A nanobody against the helix and edge strand of dihydroneopterin aldolase

The most distinctive residue of this site is an aspartate on a target helix, followed directly by a phenylalanine: a negative charge beside a broad greasy ring. Around the pair lie a second helix, more nonpolar surface and an exposed strand. The target is dihydroneopterin aldolase from Hyphomicrobiales, an enzyme of folate biosynthesis, and the binder is a nanobody of 122 residues. Structures and rankings here are all computed; they show how a prediction model sees the interface, and nothing has been measured at the bench.

Target sequence: MNVTRTVIVRNLSIPISIGVHEHEKHGPQRLLVSVEAEIEPAGRADDRLDTTLDYDLICDFIRAQARQPHVELQETVARRVLDFTLGLPGVVKVMVETRKPDVFDDCDYVGSRLSAKVTK
Starting nanobody, the first baseline: QVQLVETGGGLVQAGGSLRLSCAASGNTFSIIRMGWYRQAPGKQRELVAAIIGEGFTFYADSVQGRFTISRDNAKNAVYLQMNSLTPEDTAVYFCNALALIDEEVNIRIPYWGQGTQVTVSS

This is the structural model for those sequences.
């Protein structure tokens, strides 16, 4: 029986130029990015970085989105993160969720969620 | 099915340059990610550079500013311009592509080339 392993980045906050509305085009806003990356089953994992997915790489990719030109849709950011993460060796399934927490006073966030998997 | 073929590897002196090429051929779905990985002897395969979607590029810290990834969408080809090479860049370089086979089921297929050797002598 193989144990399923999932690497998680939860609510990494980046300041990003994003949104379709004119008031959103004049400065960055917070975007929270979460990733769950399921990796291929392995036997007993050692206490070593090279036996699992390096979440630092995923976080660095997410932070790189903050340095990009204005993006209209949350889905664009989520799709970039999704496809980057799915291309990492050993990754079999990814969920990416983005949240704009500062859009409305009366809800916690508005967000987008994408998921996909690889097959052979 | 997609086949990836790398060319352009070889032996070069430190400070030199190489340009790697990788062409995707065969019956293809939309290729949504292409990239380069490398593996030095005794080390894990590591990401060098990726190009995603309509042209977003990402580089490992160790190659930032020295390497440039680019893509020719008409040819389904990806390139890696490697400048200011050092012996630490010596590795087998692998081309990688991620194909979208059906957007409705959100399934991708990863493809890998067989690799090309890059050797940088001091």
């Amino acid at each position: 029986m193989n144990v399923t392993r999932t690497v998680i980045v939860r609510n990494l906050s980046i300041p990003i130029s994003i949104g379709v509305h004119e008031h959103e085009k004049h400065g960055p806003q917070r975007l929270l990015v979460s990733v769950e990356a399921e990796i291929e089953p392995a036997g007993r994992a050692d206490d070593r970085l090279d036996t699992t997915l390096d979440y630092d790489l995923i976080c660095d990719f997410i932070r790189a989105q903050a340095r990009q030109p204005h993006v209209e849709l949350q889905e664009t950011v989520a799709r970039r993160v999704l496809d980057f993460t799915l291309g990492l060796p050993g990754v079999v399934k990814v969920m990416v969720e983005t949240r704009k927490p500062d859009v409305f006073d009366d809800c916690d966030y508005v967000g987008s969620r994408l998921s996909a998997k690889v097959t052979k | 099915q997609v086949q990836l073929v790398e060319t352009g590897g070889g032996l070069v002196q430190a400070g030199g340059s190489l340009r790697l090429s990788c062409a995707a051929s065969g019956n293809t779905f939309s290729i949504i990610r292409m990239g380069w990985y490398r593996q030095a002897p005794g080390k894990q395969r590591e990401l060098v550079a990726a190009i995603i979607g309509e042209g977003f590029t990402f580089y490992a810290d160790s190659v930032q500013g020295r390497f440039t990834i680019s893509r020719d969408n008409a040819k389904n080809a990806v390139y890696l311009q490697m400048n200011s090479l050092t012996p630490e860049d010596t590795a087998v370089y692998f081309c990688n592509a991620l194909a979208l086979i059906d957007e409705e089921v959100n399934i991708r297929i990863p493809y890998w080339g067989q690799g090309t050797q890059v050797t940088v002598s001091s």

Numbering runs sequentially along each chain, so it does not follow antibody schemes. The aspartate is target Asp83 and its neighbor is target Phe84. In the starting model, binder Arg108, in CDR3, forms a salt bridge with Asp83, while its backbone pairs with target Lys117 and Thr119 on and just past the strand. Binder Phe58, in CDR2, packs among target Leu57, Asp60, Phe61, Ala64 and Phe84. Binder Arg33, in CDR1, hydrogen-bonds through its side chain to the backbone of Asp83. Each candidate below is compared with the baseline, the best design so far.

The first candidate is Ile101→Val + Arg108→Tyr, and it ranks lower than the baseline. Both positions are in CDR3. Ile101 has only a marginal contact with target Thr119, and Val101 has no steady one. Arg108 matters more: Tyr108 gives up the salt bridge with Asp83, hydrogen-bonds to target Arg79 instead, and packs on target Leu86 and Ala116. Its backbone pairing with Lys117 and Thr119 survives. Losing a charge opposite Asp83 is a plausible cost, though the two substitutions are not separated. The baseline stays as it is.

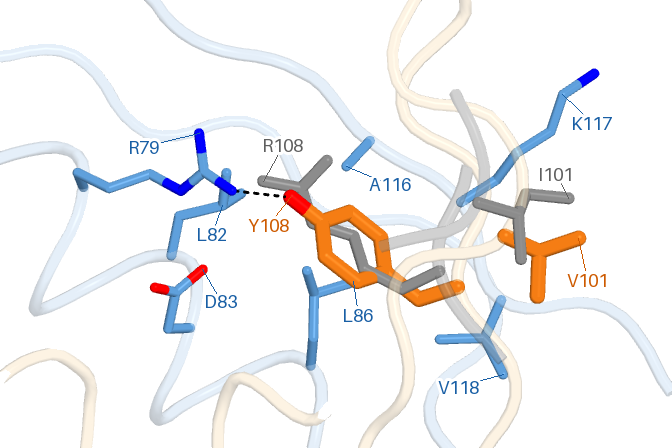
Ile101→Val and Arg108→Tyr near target Arg79, Asp83, Leu86 and Ala116, with the old side chains in gray, the new ones in orange and the target's residues in blue. Each close-up shows one of several predicted models, with close polar atoms joined by dashes; a bond that most other predictions lack is treated as absent in the text.

With Ile32→Val + Phe56→Leu, the candidate ranks higher and becomes the new baseline. Val32, in CDR1, still packs on Asp83. In CDR2, Phe56 rests on target Phe61, Gln65 and Gln68; Leu56 keeps Phe61 and Gln68 and trades Gln65 for target Arg80. Elsewhere, the Arg33 side chain adds a hydrogen bond to the backbone of Phe84, and binder Leu98 now packs on Leu86. The smaller leucine may simply fit this mixed surface better than a ring does, but the gain belongs to the pair.

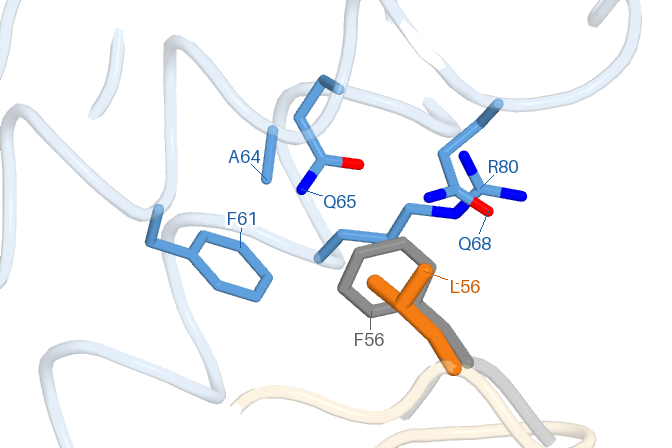
Phe56→Leu beside target Phe61, Gln65, Gln68 and Arg80.

Next comes Arg33→Glu + Ile107→Pro, which ranks level with the baseline and is not carried forward. Arg33 reaches the backbone of Asp83 and Phe84 and packs on target Gly87, whereas Glu33 makes only faint contact with all three. In CDR3, Pro107 keeps the packing of Ile107 on Lys117 and Thr119, but neighboring Asn106 loses its backbone pairing with Lys117. On contacts alone a drop would be expected, particularly with a glutamate placed near Asp83. That none appears suggests the arginine contributes less than its hydrogen bonds imply.

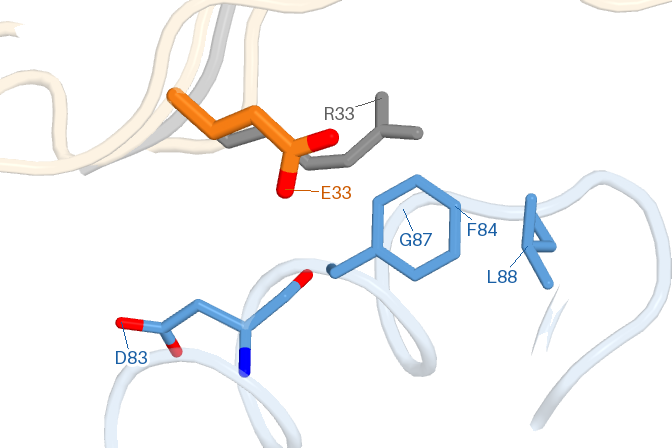
Arg33→Glu near target Asp83, Phe84 and Gly87.

The candidate Phe58→Ser + Arg108→Lys ranks far lower, so the baseline holds. In the baseline, Phe58 packs on Asp60, Phe61 and Phe84, and Arg108 holds its salt bridge with Asp83. In the candidate, the model cannot place either new side chain against the target with confidence, so there are no new contacts to read. A small polar serine is a poor replacement for an aromatic ring on a greasy surface, which may explain part of the fall; the lysine's share cannot be told apart.

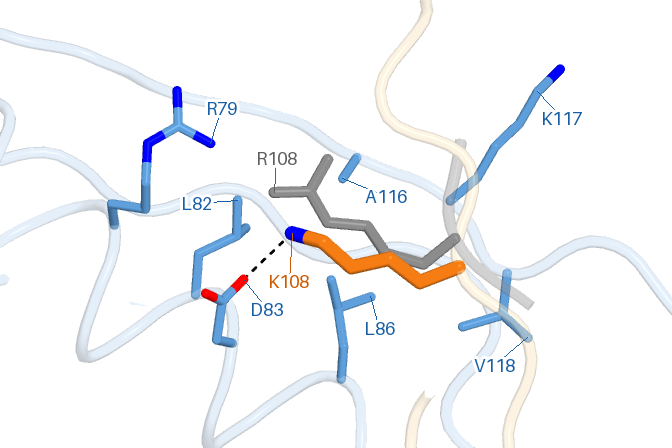
Arg108→Lys in the region of target Arg79, Asp83, Leu86 and Ala116.

Phe58→Asp + Leu98→Val also ranks far lower and leaves the baseline unchanged. Phe58 has the same three partners as before, and Leu98, in CDR3, packs on Asp83 and Leu86. Once more the predicted placement is too uncertain to give contacts for Asp58 or Val98. An aspartate at 58 would bring a negative charge to a nonpolar patch that also holds the target's own Asp60, a likely penalty, although the trimmed side chain at 98 could contribute too.

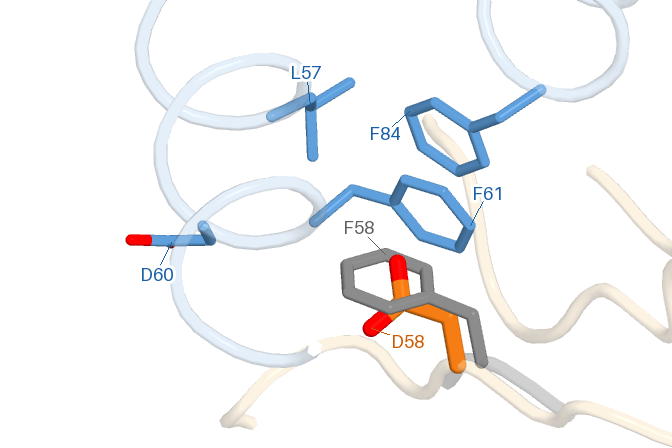
Phe58→Asp near target Leu57, Asp60, Phe61 and Phe84.

Ile52→Leu + Pro110→Leu ranks higher, and both substitutions enter the baseline. In CDR2, Ile52 packs on Phe61 and Phe84, while Leu52 moves to Arg80. In CDR3, Pro110 packs on target Val118, while Leu110 turns to Gly87. The surroundings change as well: binder Ala50 now packs on Phe84, and binder Glu54 packs on Arg80 and forms a salt bridge with it. That pairing of opposite charges is a reasonable candidate for the gain, but the two leucines arrive together and neither can claim it.

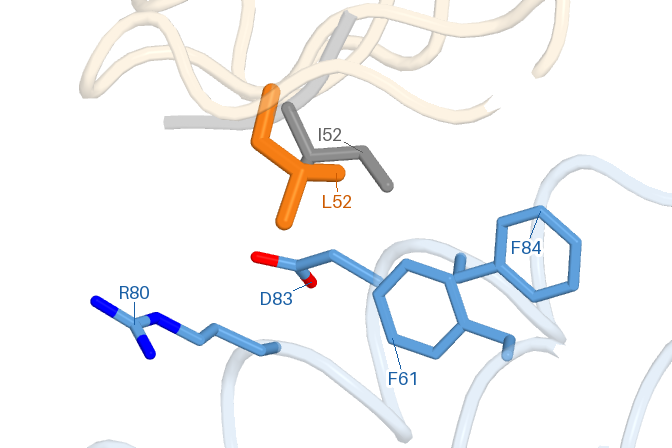
Ile52→Leu beside target Phe61, Arg80, Asp83 and Phe84.

Leu98→Gly + Arg108→Lys ranks far lower, and the baseline stands. Lys108 keeps the salt bridge with Asp83 and the backbone pairing with Lys117 and Thr119, exchanging only Ala116 for Leu86 in its packing. Gly98 has no steady contact, where Leu98 packs on Asp83 and Leu86. Arg33 also loses its hold on Phe84, while Leu52 gains Asp83 and the Asn106 side chain gains a hydrogen bond to the backbone of target Ser115. Since the lysine preserves so much, the missing leucine side chain looks the likelier cause.

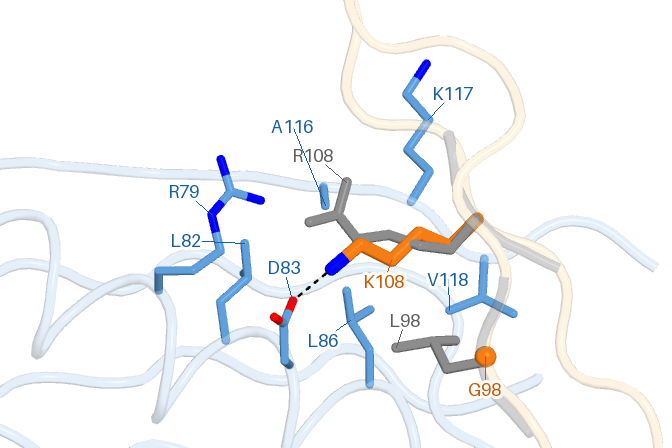
Leu98→Gly and Arg108→Lys near target Asp83, Leu86 and Ala116.

For Asn106→Asp + Ile109→Asp there is no real change in rank, and the baseline is kept. Asp106 still packs on Ala116, adds Ser115, and retains the backbone pairing with Lys117. Ile109 packs on Thr119; Asp109 hydrogen-bonds to Thr119 and packs on target Lys120. Arg108 loses its packing on Ala116. Two added negative charges are tolerated here, perhaps because lysines lie close by.

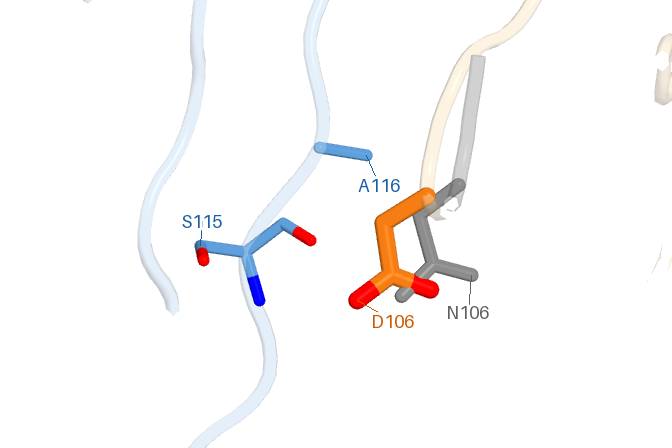
Asn106→Asp beside target Ser115 and Ala116.

Phe58→Trp + Leu98→Gly ranks far lower and is dropped. Trp58 still packs on Phe61 and Phe84 and gains Leu57, but loses Asp60 and Ala64. Gly98 again leaves Asp83 and Leu86 without their leucine. Arg108 picks up Leu86, Leu52 picks up Asp83 and the Asn106 side chain bonds to the backbone of Ser115, yet these gains do not rescue the ranking. Binder Leu47 loses Leu57, and Glu54 loses its packing on Arg80. The nonpolar side chain lost at 98 is a likely contributor; whether tryptophan alone would be accepted remains open.

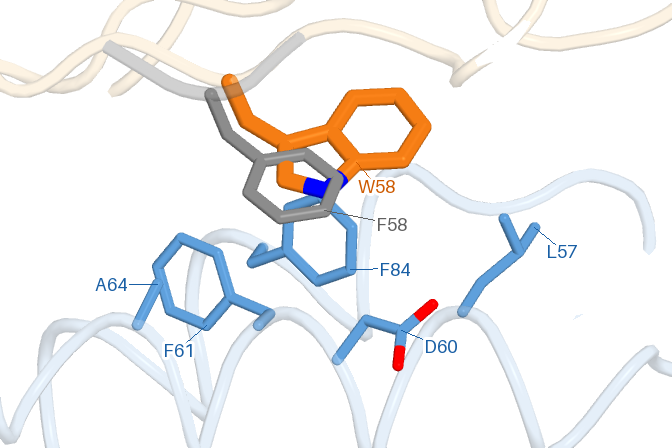
Phe58→Trp among target Leu57, Asp60, Phe61, Ala64 and Phe84.

The candidate Asn106→Tyr + Leu110→Phe ranks lower, so the baseline does not move. Tyr106 keeps both the packing on Ala116 and the backbone pairing with Lys117, and Phe110 still packs on Gly87. The one listed loss is Arg108's packing on Ala116, which also disappears with Asp106 and Asp109 at no cost. The contacts therefore do not explain this result.

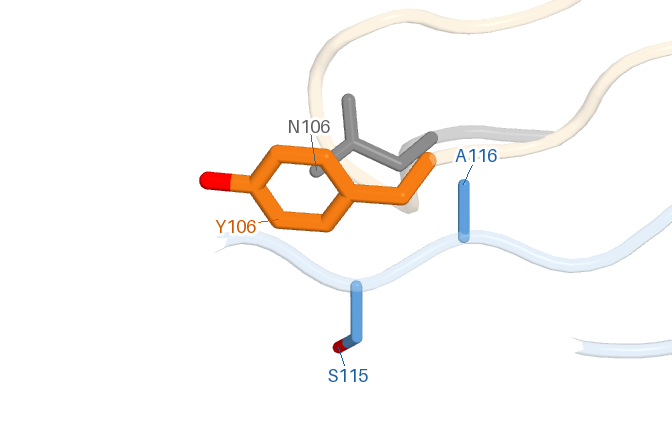
Asn106→Tyr beside target Ser115 and Ala116.

Arg33→Ala + Val105→Pro ranks higher and becomes the baseline. Ala33 gives up every contact of Arg33: the side-chain hydrogen bonds to the backbone of Asp83 and Phe84, and the packing on Phe84 and Gly87. Position 105, in CDR3, has no steady target contact before or after. Binder Arg45 gains packing on target Pro89, while Glu54 and Asn106 each lose some packing and Arg108 no longer sits close to Arg79, a like charge. The contacts account poorly for the improvement; proline may help by stiffening the loop, but the pair is not separated.

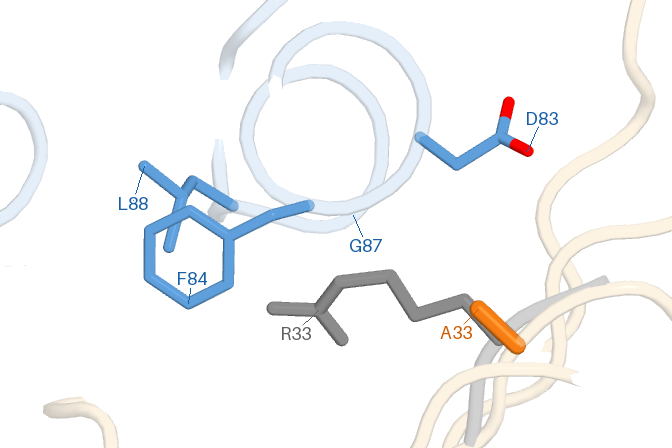
Arg33→Ala near target Asp83, Phe84 and Gly87.

Phe58→Met + Ile107→Ser ranks about even with the baseline, which is retained. Met58 keeps Asp60, Phe61 and Phe84 and loses only Ala64. Ser107 has just faint contact with Ala116, Lys117 and Thr119, where Ile107 packs firmly on the last two. The backbone of Arg108 gains a hydrogen bond to Thr119. Methionine is probably large and nonpolar enough to stand in for phenylalanine.

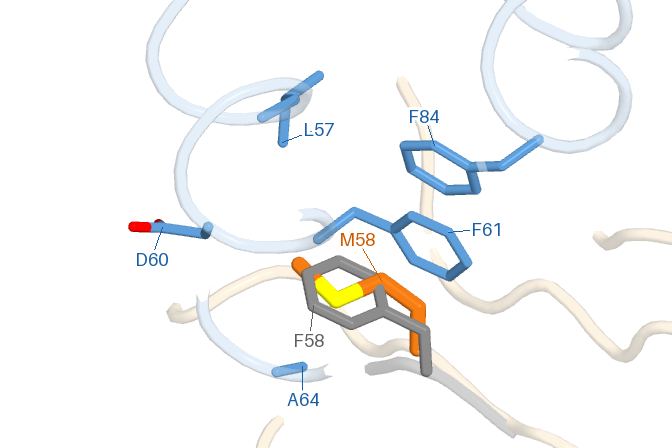
Phe58→Met among target Asp60, Phe61, Ala64 and Phe84.

Leu52→Trp + Ile107→Leu ranks lower, and the baseline remains. Trp52 leaves Arg80 for Phe61 and Phe84, and Ala50 loses its packing on Phe84. Leu107 holds Lys117 but lets go of Thr119. The bulky ring may crowd its smaller neighbor, though the change at 107 could also matter.

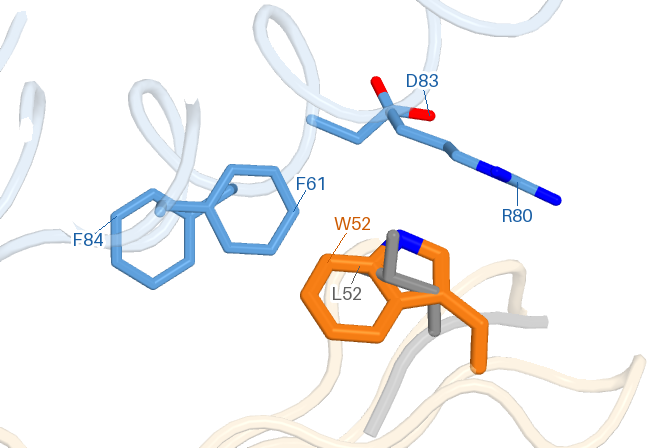
Leu52→Trp beside target Phe61, Arg80 and Phe84.

With Val32→Tyr + Asn96→Leu the candidate ranks far lower and is set aside. Tyr32 packs on Asp83 more fully than Val32, which has only a slight contact there. In CDR3, the Asn96 side chain hydrogen-bonds to the backbone of Gly87, and Leu96 hardly reaches that residue. Arg45 loses Pro89 and Leu110 loses Gly87. Leucine cannot replace the polar side chain's hydrogen bond, a plausible reason for the fall, with tyrosine's part unresolved.

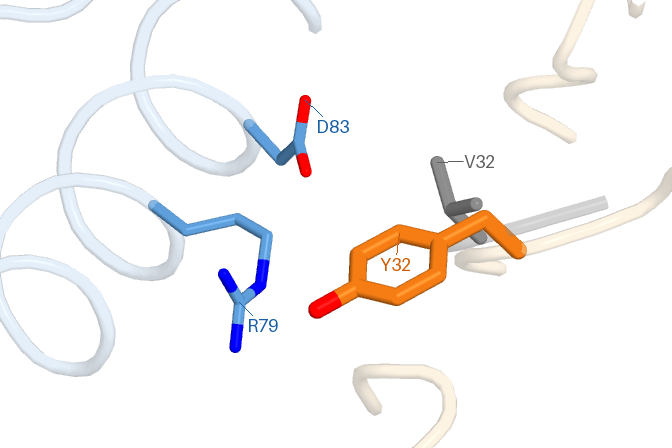
Val32→Tyr near target Arg79 and Asp83.

Leu98→Phe + Leu110→Met ranks far lower, leaving the baseline in place. Phe98 keeps Leu86 and adds Gly87 and Val118, but loses Asp83; Met110 shifts from Gly87 to Val118. Arg45 and binder Trp112 both lose Pro89, and Asn96 loses its hydrogen bond to Gly87. The larger ring probably disturbs its surroundings, though methionine may share the blame.

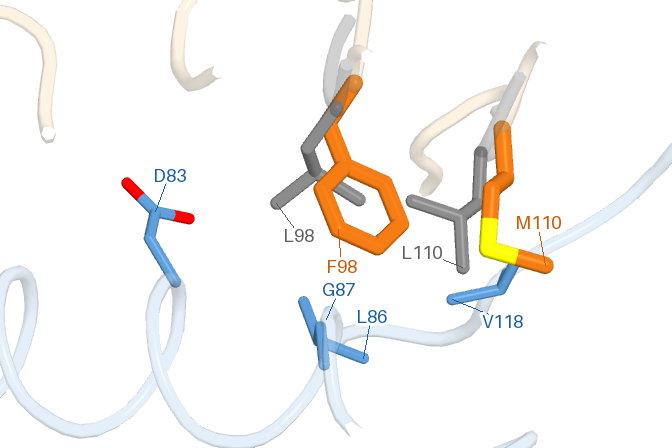
Leu98→Phe and Leu110→Met near target Asp83, Leu86, Gly87 and Val118.

The best design overall is therefore the start plus Ile32→Val, Arg33→Ala, Ile52→Leu, Phe56→Leu, Val105→Pro and Pro110→Leu. It ranks far higher than the start, and its interface is predicted with confidence.

Final nanobody: QVQLVETGGGLVQAGGSLRLSCAASGNTFSIVAMGWYRQAPGKQRELVAAILGEGLTFYADSVQGRFTISRDNAKNAVYLQMNSLTPEDTAVYFCNALALIDEEPNIRILYWGQGTQVTVSS

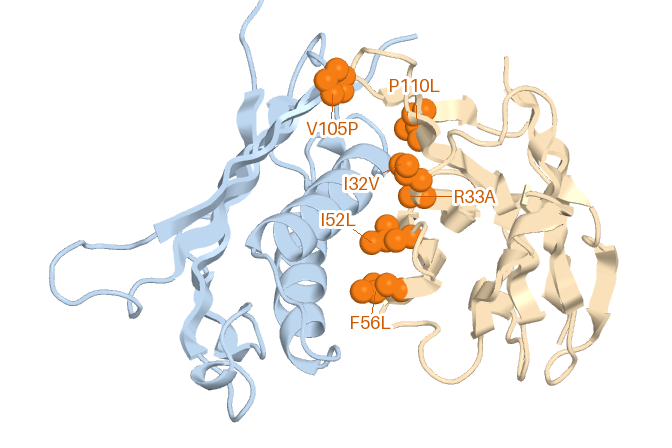
The whole final complex, with the target in pale blue, the binder in pale orange and the side chains that differ from the start as orange spheres.

What the predictions favor is a nonpolar core framed by a few well-placed polar contacts. At 58, a large nonpolar side chain suits Phe61 and Phe84: phenylalanine and methionine hold up, while serine and aspartate appear only in candidates that fall far. At 98, leucine between Asp83 and Leu86 is the safest choice, since glycine, valine and phenylalanine all come with large drops, each beside another substitution. Leucines at 52, 56 and 110 belong to the gains, and bulkier tryptophan at 52 or phenylalanine at 110 comes with losses. Keep Arg108 opposite Asp83, Glu54 opposite Arg80 and Asn96 on the backbone of Gly87, remembering that 108 and 96 are never tested alone and 54 is never varied. Positions 33, 107 and 109 look more forgiving: 33 accepts alanine or glutamate, 107 proline or serine, and 109 aspartate. At 106, aspartate passes, while tyrosine appears only in a weaker pair. Avoid small or charged side chains in the greasy center, and avoid added bulk where leucine already fits.